Substitutions in a minibinder against the SARS coronavirus macro domain

This site on the macro domain of replicase polyprotein 1a, from severe acute respiratory syndrome coronavirus, poses a mixed chemical problem. A loop near the N-terminus exposes polar backbone groups, while a neighboring helix presents charged and hydrophobic side chains together. A 70-residue minibinder has to accommodate both surfaces.

Target sequence: VNQFTGYLKLTDNVAIKCVDIVKEAQSANPMVIVNAANIHLKHGGGVAGALNKATNGAMQKESDDYIKLNGPLTVGGSCLLSGHNLAKKCLHVVGPNLNAGEDIQLLKAAYENFNSQDILLAPLLSAGIFGAKPLQSLQVCVQTVRTQVYIAVNDKALYEQVVMDYL

Starting binder sequence: MITKEDMKFNEEEKRVLIRLFKKFRKRYRRESKEAREASDDEVRRVFVRLLGERFIIRDPEDMYEVLKDQ

Structure prediction before any mutation:
Amino acid sequence: VNQFTGYLKLTDNVAIKCVDIVKEAQSANPMVIVNAANIHLKHGGGVAGALNKATNGAMQKESDDYIKLNGPLTVGGSCLLSGHNLAKKCLHVVGPNLNAGEDIQLLKAAYENFNSQDILLAPLLSAGIFGAKPLQSLQVCVQTVRTQVYIAVNDKALYEQVVMDYL
Amino acid sequence: MITKEDMKFNEEEKRVLIRLFKKFRKRYRRESKEAREASDDEVRRVFVRLLGERFIIRDPEDMYEVLKDQ
Repeated sequence: VNQFTGYLKLTDNVAIKCVDIVKEAQSANPMVIVNAANIHLKHGGGVAGALNKATNGAMQKESDDYIKLNGPLTVGGSCLLSGHNLAKKCLHVVGPNLNAGEDIQLLKAAYENFNSQDILLAPLLSAGIFGAKPLQSLQVCVQTVRTQVYIAVNDKALYEQVVMDYL
Repeated sequence: MITKEDMKFNEEEKRVLIRLFKKFRKRYRRESKEAREASDDEVRRVFVRLLGERFIIRDPEDMYEVLKDQ
């Protein structure tokens, strides 16, 4: 459980690795994996799509049941559900989607959800198809999260830029 | 369980280290006259020192070995 290797420490509590988050979950066996969720927990693309696909749709089925009972999440909110075959738990966190016009200021609120968990494997919130600049997302993560977070990025150029910026 | 092989840089990590070193070397040599005139081995050792203590369950000596011919 929580067997993270090959991460580069950026701060006391934030580390980063260039790796597919699905493959990383299989090797690190994390207690908590973070999903880059939307308010409807519709896991169609990006990190959410990849995680759901890795669970053979079980994540989506569980998420649909959650939404039927509880209604949608809020932007900047989260819910803690099963990790299925990827982790013990999955923290579904909704970062703002800039391509949908949502407010980038909610990114800090989204990252605050990580503080509910002691150790997390996570993507950069609001990056990728959510439209935020990945370096900005990382800065907000570093400024906001106080618990141990292992960031997986699947973009070599981005990873290299982060490393160079922290040198 | 973390094994000795899990502690080594895999092939993809090695390629990334080499690219990072080349980027670091170019930037480092622009910082001053002394840095511009440093040998490749001096720059390599600075790079390994700066990054080596940051890697979780990786050995700075293994990093140097990846980079020694670069």

All structures and outcomes here are computed predictions, with no binding measured. Every substitution is in the binder, and each mutant is compared with the parent sequence, the best design up to that point.

1. Phenylalanine 55 to leucine raises predicted affinity. Both side chains rest against target Leu8 from a binder loop, while neighboring binder Arg54 shifts its packing from target Leu8 to Tyr166. The smaller hydrophobic residue may let this segment settle more comfortably. This mutant becomes the parent sequence.

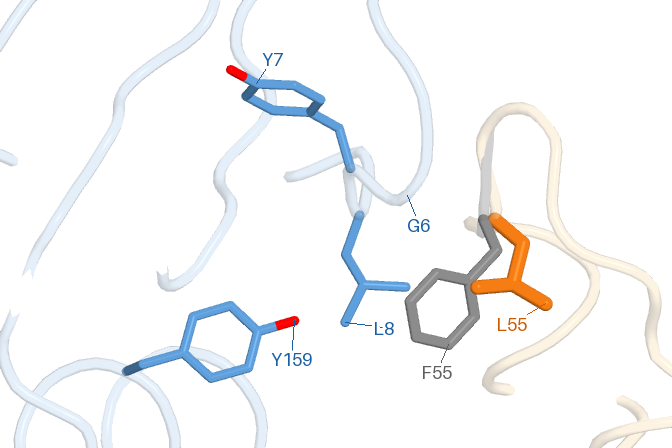
Phenylalanine 55 to leucine, with the old side chain gray, the new one orange, and target Gly6, Tyr7, Leu8 and Tyr159 blue. Dashes in these pictures mark polar contacts in a single prediction; only those that persist from model to model count as bonds in the text.

2. Arginine 54 to leucine, together with isoleucine 57 to glutamine, is strongly disfavored by the calculation. Arg54, in binder helix 3, hydrogen bonds to the backbone of target Lys9, Leu10 and Tyr166. Leucine keeps the main-chain bond to Lys9 and touches target Leu8, but its side chain has no donors. Gln57 still contacts target Thr5. The lost hydrogen bonds are a plausible cause, though this mutant does not separate the two substitutions.

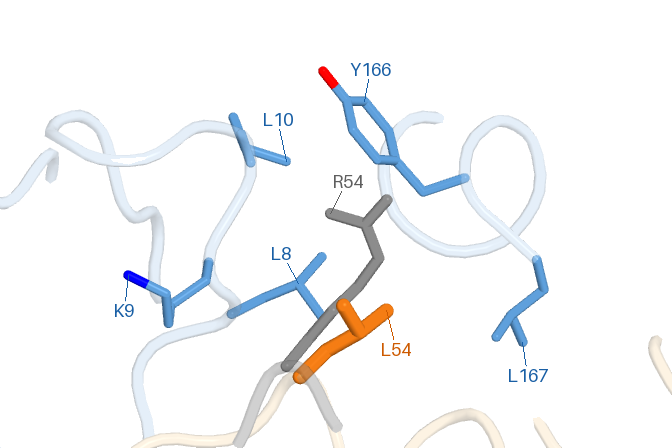
Arginine 54 to leucine, beside target Leu8, Lys9, Leu10, Tyr166 and Leu167.

3. Lysine 23 to arginine leaves predicted affinity about the same. This helix 1 position trades a salt bridge with target Glu160 for a hydrogen bond to target Gln161 and stays against target Met164. The exchange appears roughly even, and the parent sequence keeps lysine.

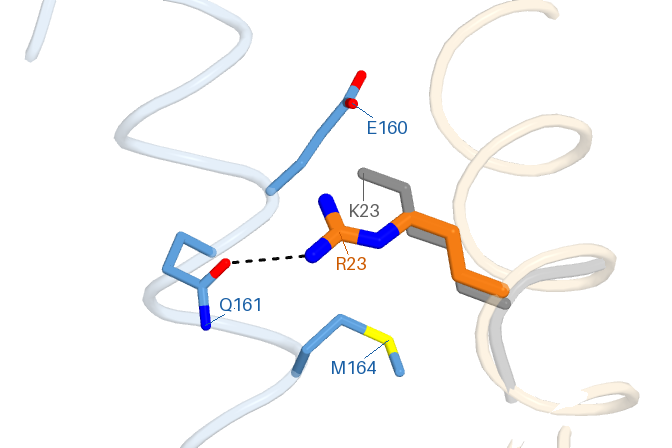
Lysine 23 to arginine, near target Glu160, Gln161 and Met164.

4. With glutamate 61 to lysine, predicted affinity falls. Neither residue makes a lasting contact with the target from helix 4. Elsewhere, binder Glu12 and Arg54 lose their packing against target Lys156 and Tyr166, respectively. The charge reversal may act indirectly, but local contacts do not explain the result.

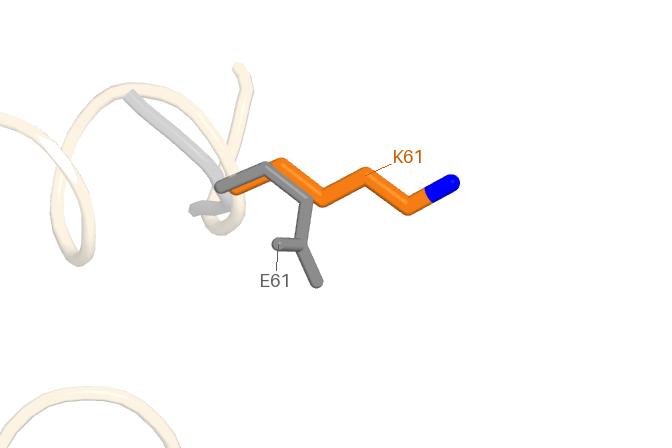
Glutamate 61 to lysine, with no target residue close enough to draw.

5. Isoleucine 56 to serine lowers predicted affinity sharply. In the binder loop, Ile56 pairs its backbone with target Gly6 and Tyr7 and lays its side chain against target Tyr7 and Lys9. Serine holds none of these contacts, and binder helix 1 also loses packing on the target helix. The branched hydrocarbon probably helps hold the backbone in position to pair.

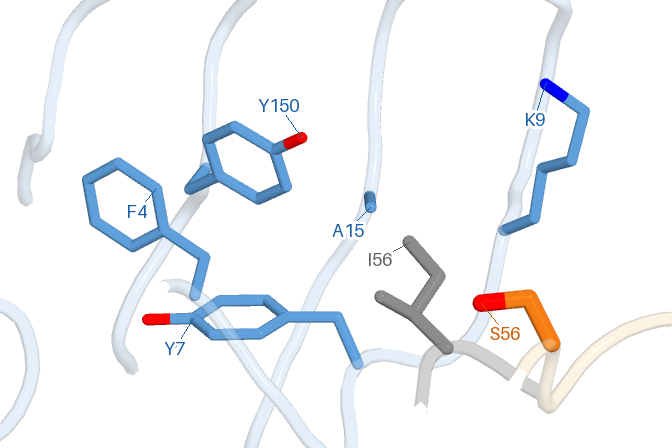
Isoleucine 56 to serine, among target Phe4, Tyr7, Lys9, Ala15 and Tyr150.

6. Isoleucine 56 to proline is disfavored by the calculation. Proline touches target Lys9, but the backbone bonds to target Gly6 and Tyr7 disappear, along with some helix 1 packing. This is consistent with proline's missing amide hydrogen and constrained backbone.

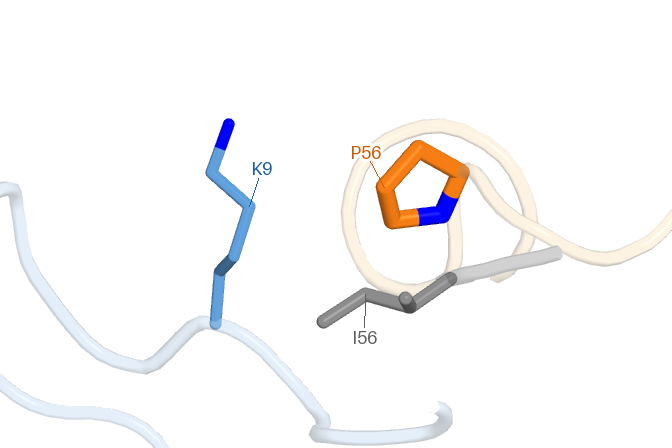
Isoleucine 56 to proline near target Lys9, with the old binder laid onto the new pose.

7. Predicted affinity falls on changing arginine 19 to asparagine. In helix 1, Arg19 lies along target Glu160 and forms a salt bridge with it, whereas the shorter, neutral asparagine offers only a hydrogen bond. The salt bridge from binder Glu12 to target Lys156 also goes, suggesting that charge pairing along this helix matters.

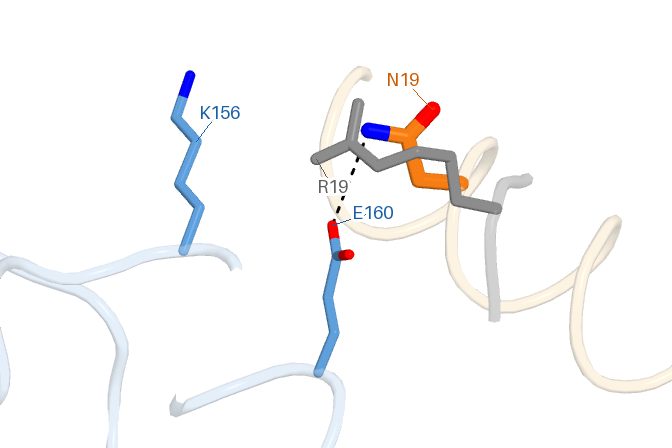
Arginine 19 to asparagine, beside target Lys156 and Glu160.

8. Combining arginine 27 to glutamine with isoleucine 56 to phenylalanine brings a large fall in predicted affinity. Gln27, in helix 1, lacks arginine's hydrogen bond to the backbone of target Met164. Phe56 keeps the backbone pairing and reaches target Phe4 and Tyr150, but binder Leu51 and Leu55 leave target Leu8, and binder Phe47 leaves target Leu167. Either substitution, or both, could be responsible.

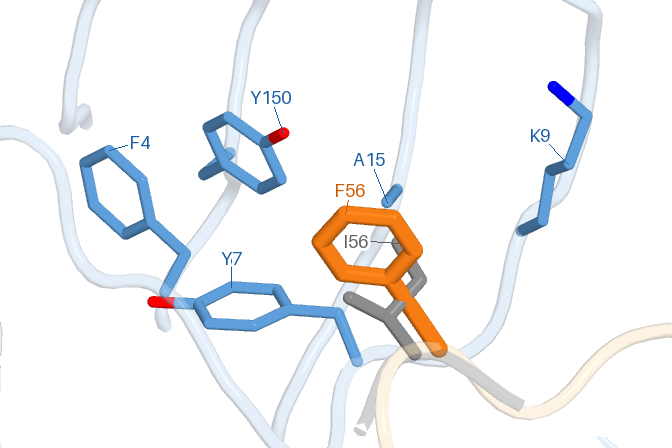
Isoleucine 56 to phenylalanine, among target Phe4, Tyr7, Lys9, Ala15 and Tyr150.

9. Valine 16 to isoleucine, together with lysine 23 to arginine, is favored by the calculation. In helix 1, Ile16 stays on target Tyr159 and exchanges contact with target Glu160 for Cys18. Arg23 again bonds to target Gln161. Since the arginine alone makes little difference in mutant 3, the gain probably comes from isoleucine's longer hydrophobic reach, though the two could cooperate. Both enter the parent sequence.

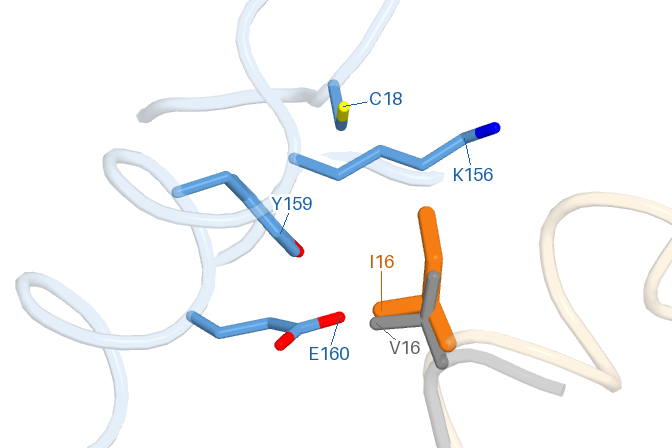
Valine 16 to isoleucine, near target Cys18, Lys156, Tyr159 and Glu160.

10. Methionine 1 to histidine with leucine 20 to methionine has no clear effect on predicted affinity. The binder's first residue gives up only a glancing contact with target Gln3. In helix 1, Met20 keeps target Glu160 and Val163 and swaps target Met164 for Tyr159, apparently comparable packing. Neither substitution is kept.

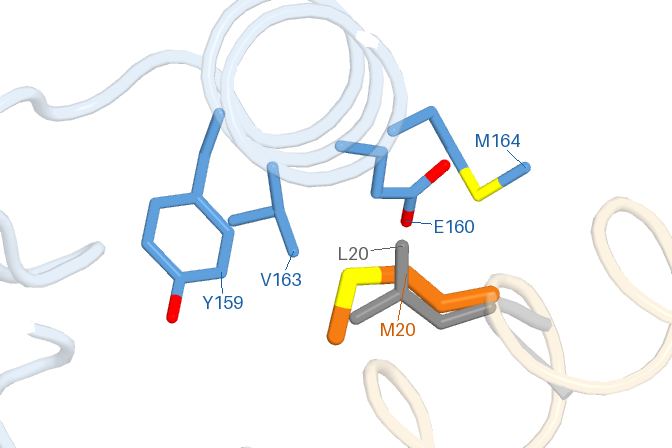
Leucine 20 to methionine, beside target Tyr159, Glu160, Val163 and Met164.

11. Isoleucine 56 to phenylalanine, now alone, is strongly disfavored by the calculation. The backbone bonds persist and the ring again reaches target Phe4 and Tyr150, but it leaves target Lys9. Binder Leu55, Ile16 and Phe24 lose target Leu8, Cys18 and Met164, respectively. Accommodating the ring seems to cost packing across the interface, which could also account for mutant 8.

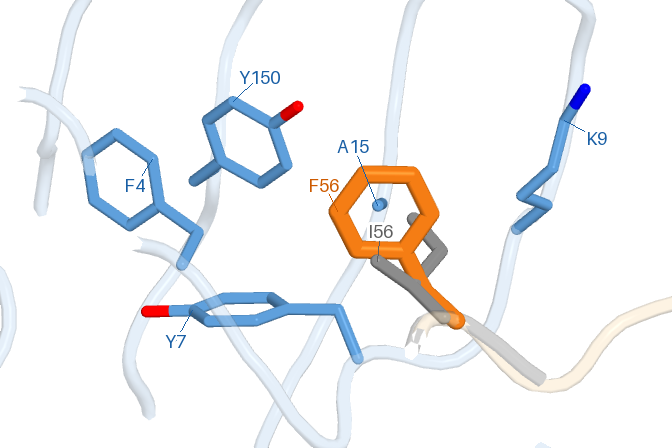
Isoleucine 56 to phenylalanine, with target Phe4, Tyr7, Lys9, Ala15 and Tyr150.

12. With arginine 25 to lysine and isoleucine 56 to glutamate, predicted affinity falls steeply. Position 25, in helix 1, has no persistent target contact in either form. Glu56 only grazes the target loop and loses the backbone pairing, while binder Ile16 leaves target Cys18 and Tyr159. A carboxylate replacing hydrocarbon is the likelier cause, although it is not tested alone.

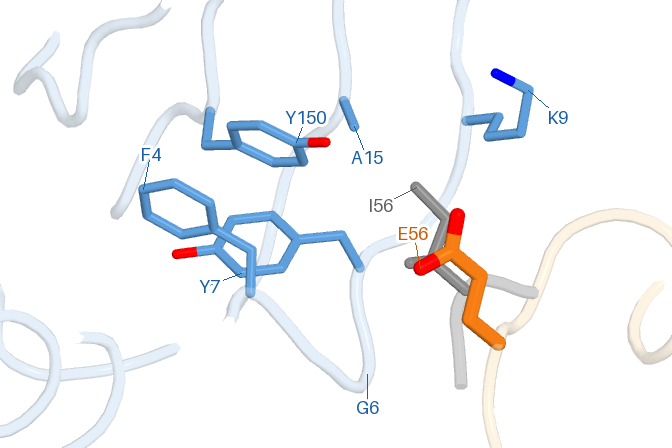
Isoleucine 56 to glutamate, near target Phe4, Gly6, Tyr7 and Lys9.

13. Isoleucine 56 to tryptophan produces a large drop in predicted affinity. Tryptophan retains isoleucine's contacts and adds a hydrogen bond to the backbone of target Phe4. However, binder Arg54 loses its bond to target Leu10, and binder Leu55 comes off target Leu8. As with phenylalanine, the bulk appears to disturb neighboring contacts.

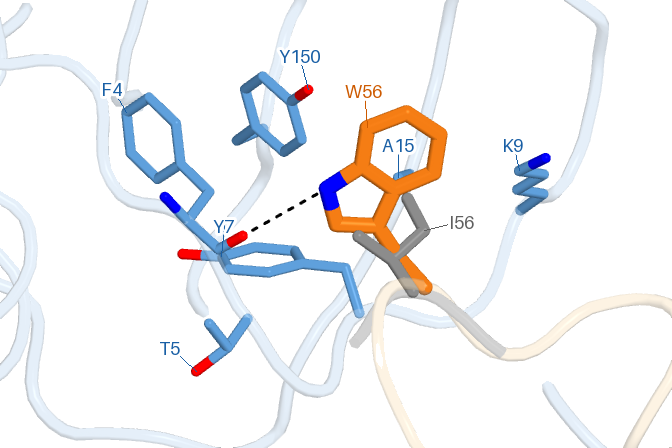
Isoleucine 56 to tryptophan, among target Phe4, Thr5, Tyr7, Lys9 and Tyr150.

14. The calculation strongly disfavors arginine 23 to asparagine. Contact with target Met164 survives, but the hydrogen bond to target Gln161 is lost, as is the salt bridge between binder Glu12 and target Lys156. Since lysine and arginine perform alike here, length, positive charge or both probably matter.

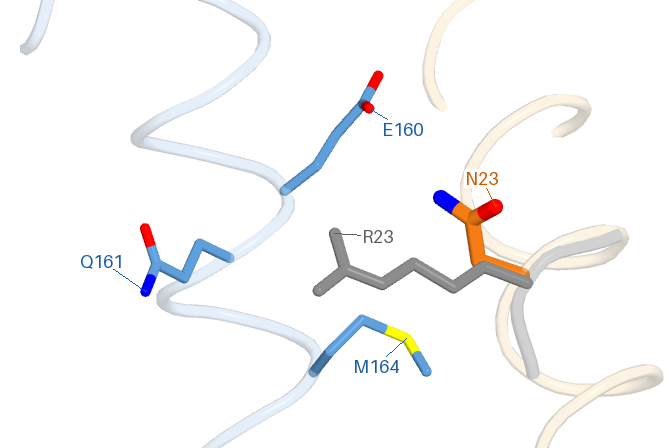
Arginine 23 to asparagine, beside target Glu160, Gln161 and Met164.

15. For arginine 54 to methionine, predicted affinity falls sharply. Like leucine, methionine touches target Leu8 and keeps the main-chain bond to target Lys9, but it cannot replace the guanidinium's hydrogen bonds to the target backbone. This single substitution supports the inference that hydrophobic contact is not enough here.

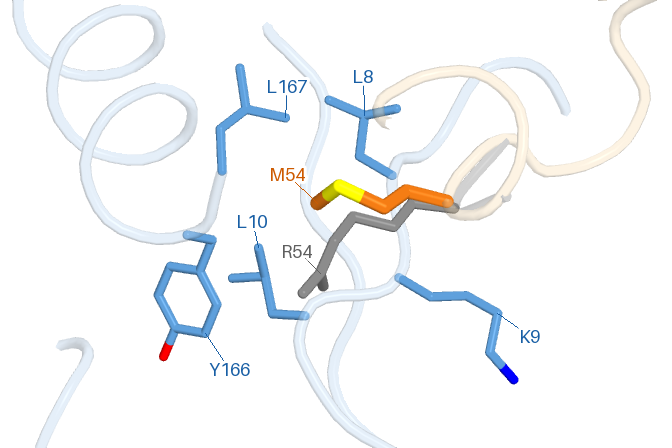
Arginine 54 to methionine, near target Leu8, Lys9, Leu10, Tyr166 and Leu167.

16. Isoleucine 16 to serine with arginine 58 to histidine lowers predicted affinity. Ser16 hydrogen bonds to target Glu160 but gives up packing on target Cys18 and Tyr159. In the binder loop, His58 avoids arginine's proximity to the like charge of target Lys17, yet loses the hydrogen bond to target Thr5 and only brushes target Gly6. Both positions shed packing, so the cost cannot be assigned to either.

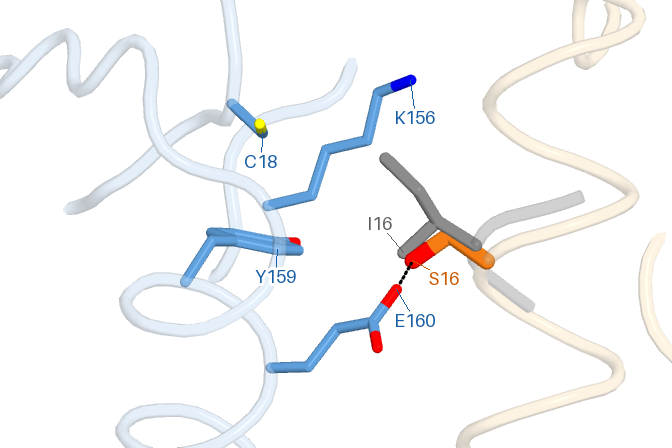
Isoleucine 16 to serine, beside target Cys18, Lys156, Tyr159 and Glu160.

17. With isoleucine 57 to alanine, predicted affinity rises. A methyl group suffices to keep this loop position against target Thr5. Binder Ile2, Ile16 and Arg54 gain packing on target Thr5, Glu160 and Leu8, respectively, while binder Leu51 leaves Leu8. The smaller residue may ease the overall fit, though similar shifts occur in disfavored mutants and do not fully explain the gain. Ala57 is kept.

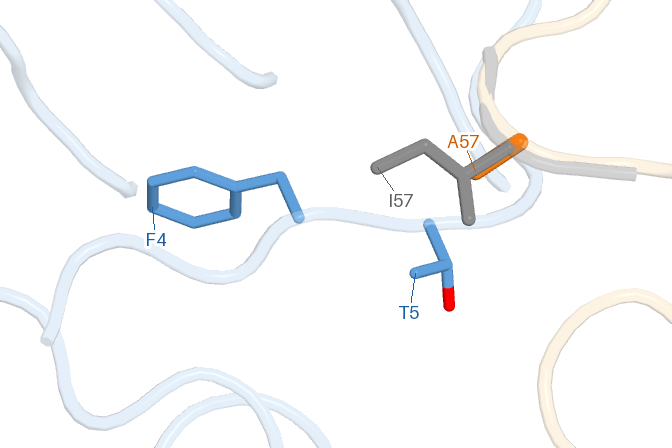
Isoleucine 57 to alanine, near target Phe4 and Thr5.

Mutant 17 is the best design overall, with predicted affinity far above that of the start and a confidently modelled interface. It carries valine 16 to isoleucine, lysine 23 to arginine, phenylalanine 55 to leucine and isoleucine 57 to alanine.

Final binder sequence: MITKEDMKFNEEEKRILIRLFKRFRKRYRRESKEAREASDDEVRRVFVRLLGERLIARDPEDMYEVLKDQ

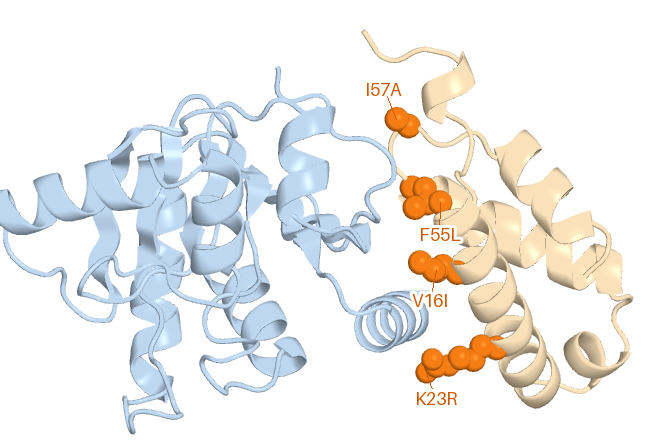
The final complex, with the target pale blue, the binder pale orange and the side chains that differ from the start as orange spheres.

Against the target's N-terminal loop, the predictions favor a binder that satisfies exposed backbone groups. Binder position 54 is best served by arginine, with its hydrogen bond donors, and position 56 by isoleucine, which packs while its main chain pairs with target Gly6 and Tyr7. Smaller nonpolar residues are preferred on either side: leucine over phenylalanine at 55, and alanine over isoleucine at 57.

Along the target helix, the predictions favor hydrophobic packing from binder Ile16 and from leucine or methionine at 20, with long, positively charged residues at 19 and 23 facing target Glu160 and Gln161. They argue against asparagine at 19 or 23, nonpolar replacements at 54, lysine at 61, and serine, proline, aromatic rings or probably glutamate at 56. An added local contact is not favored in these models when it comes with losses across the rest of the interface.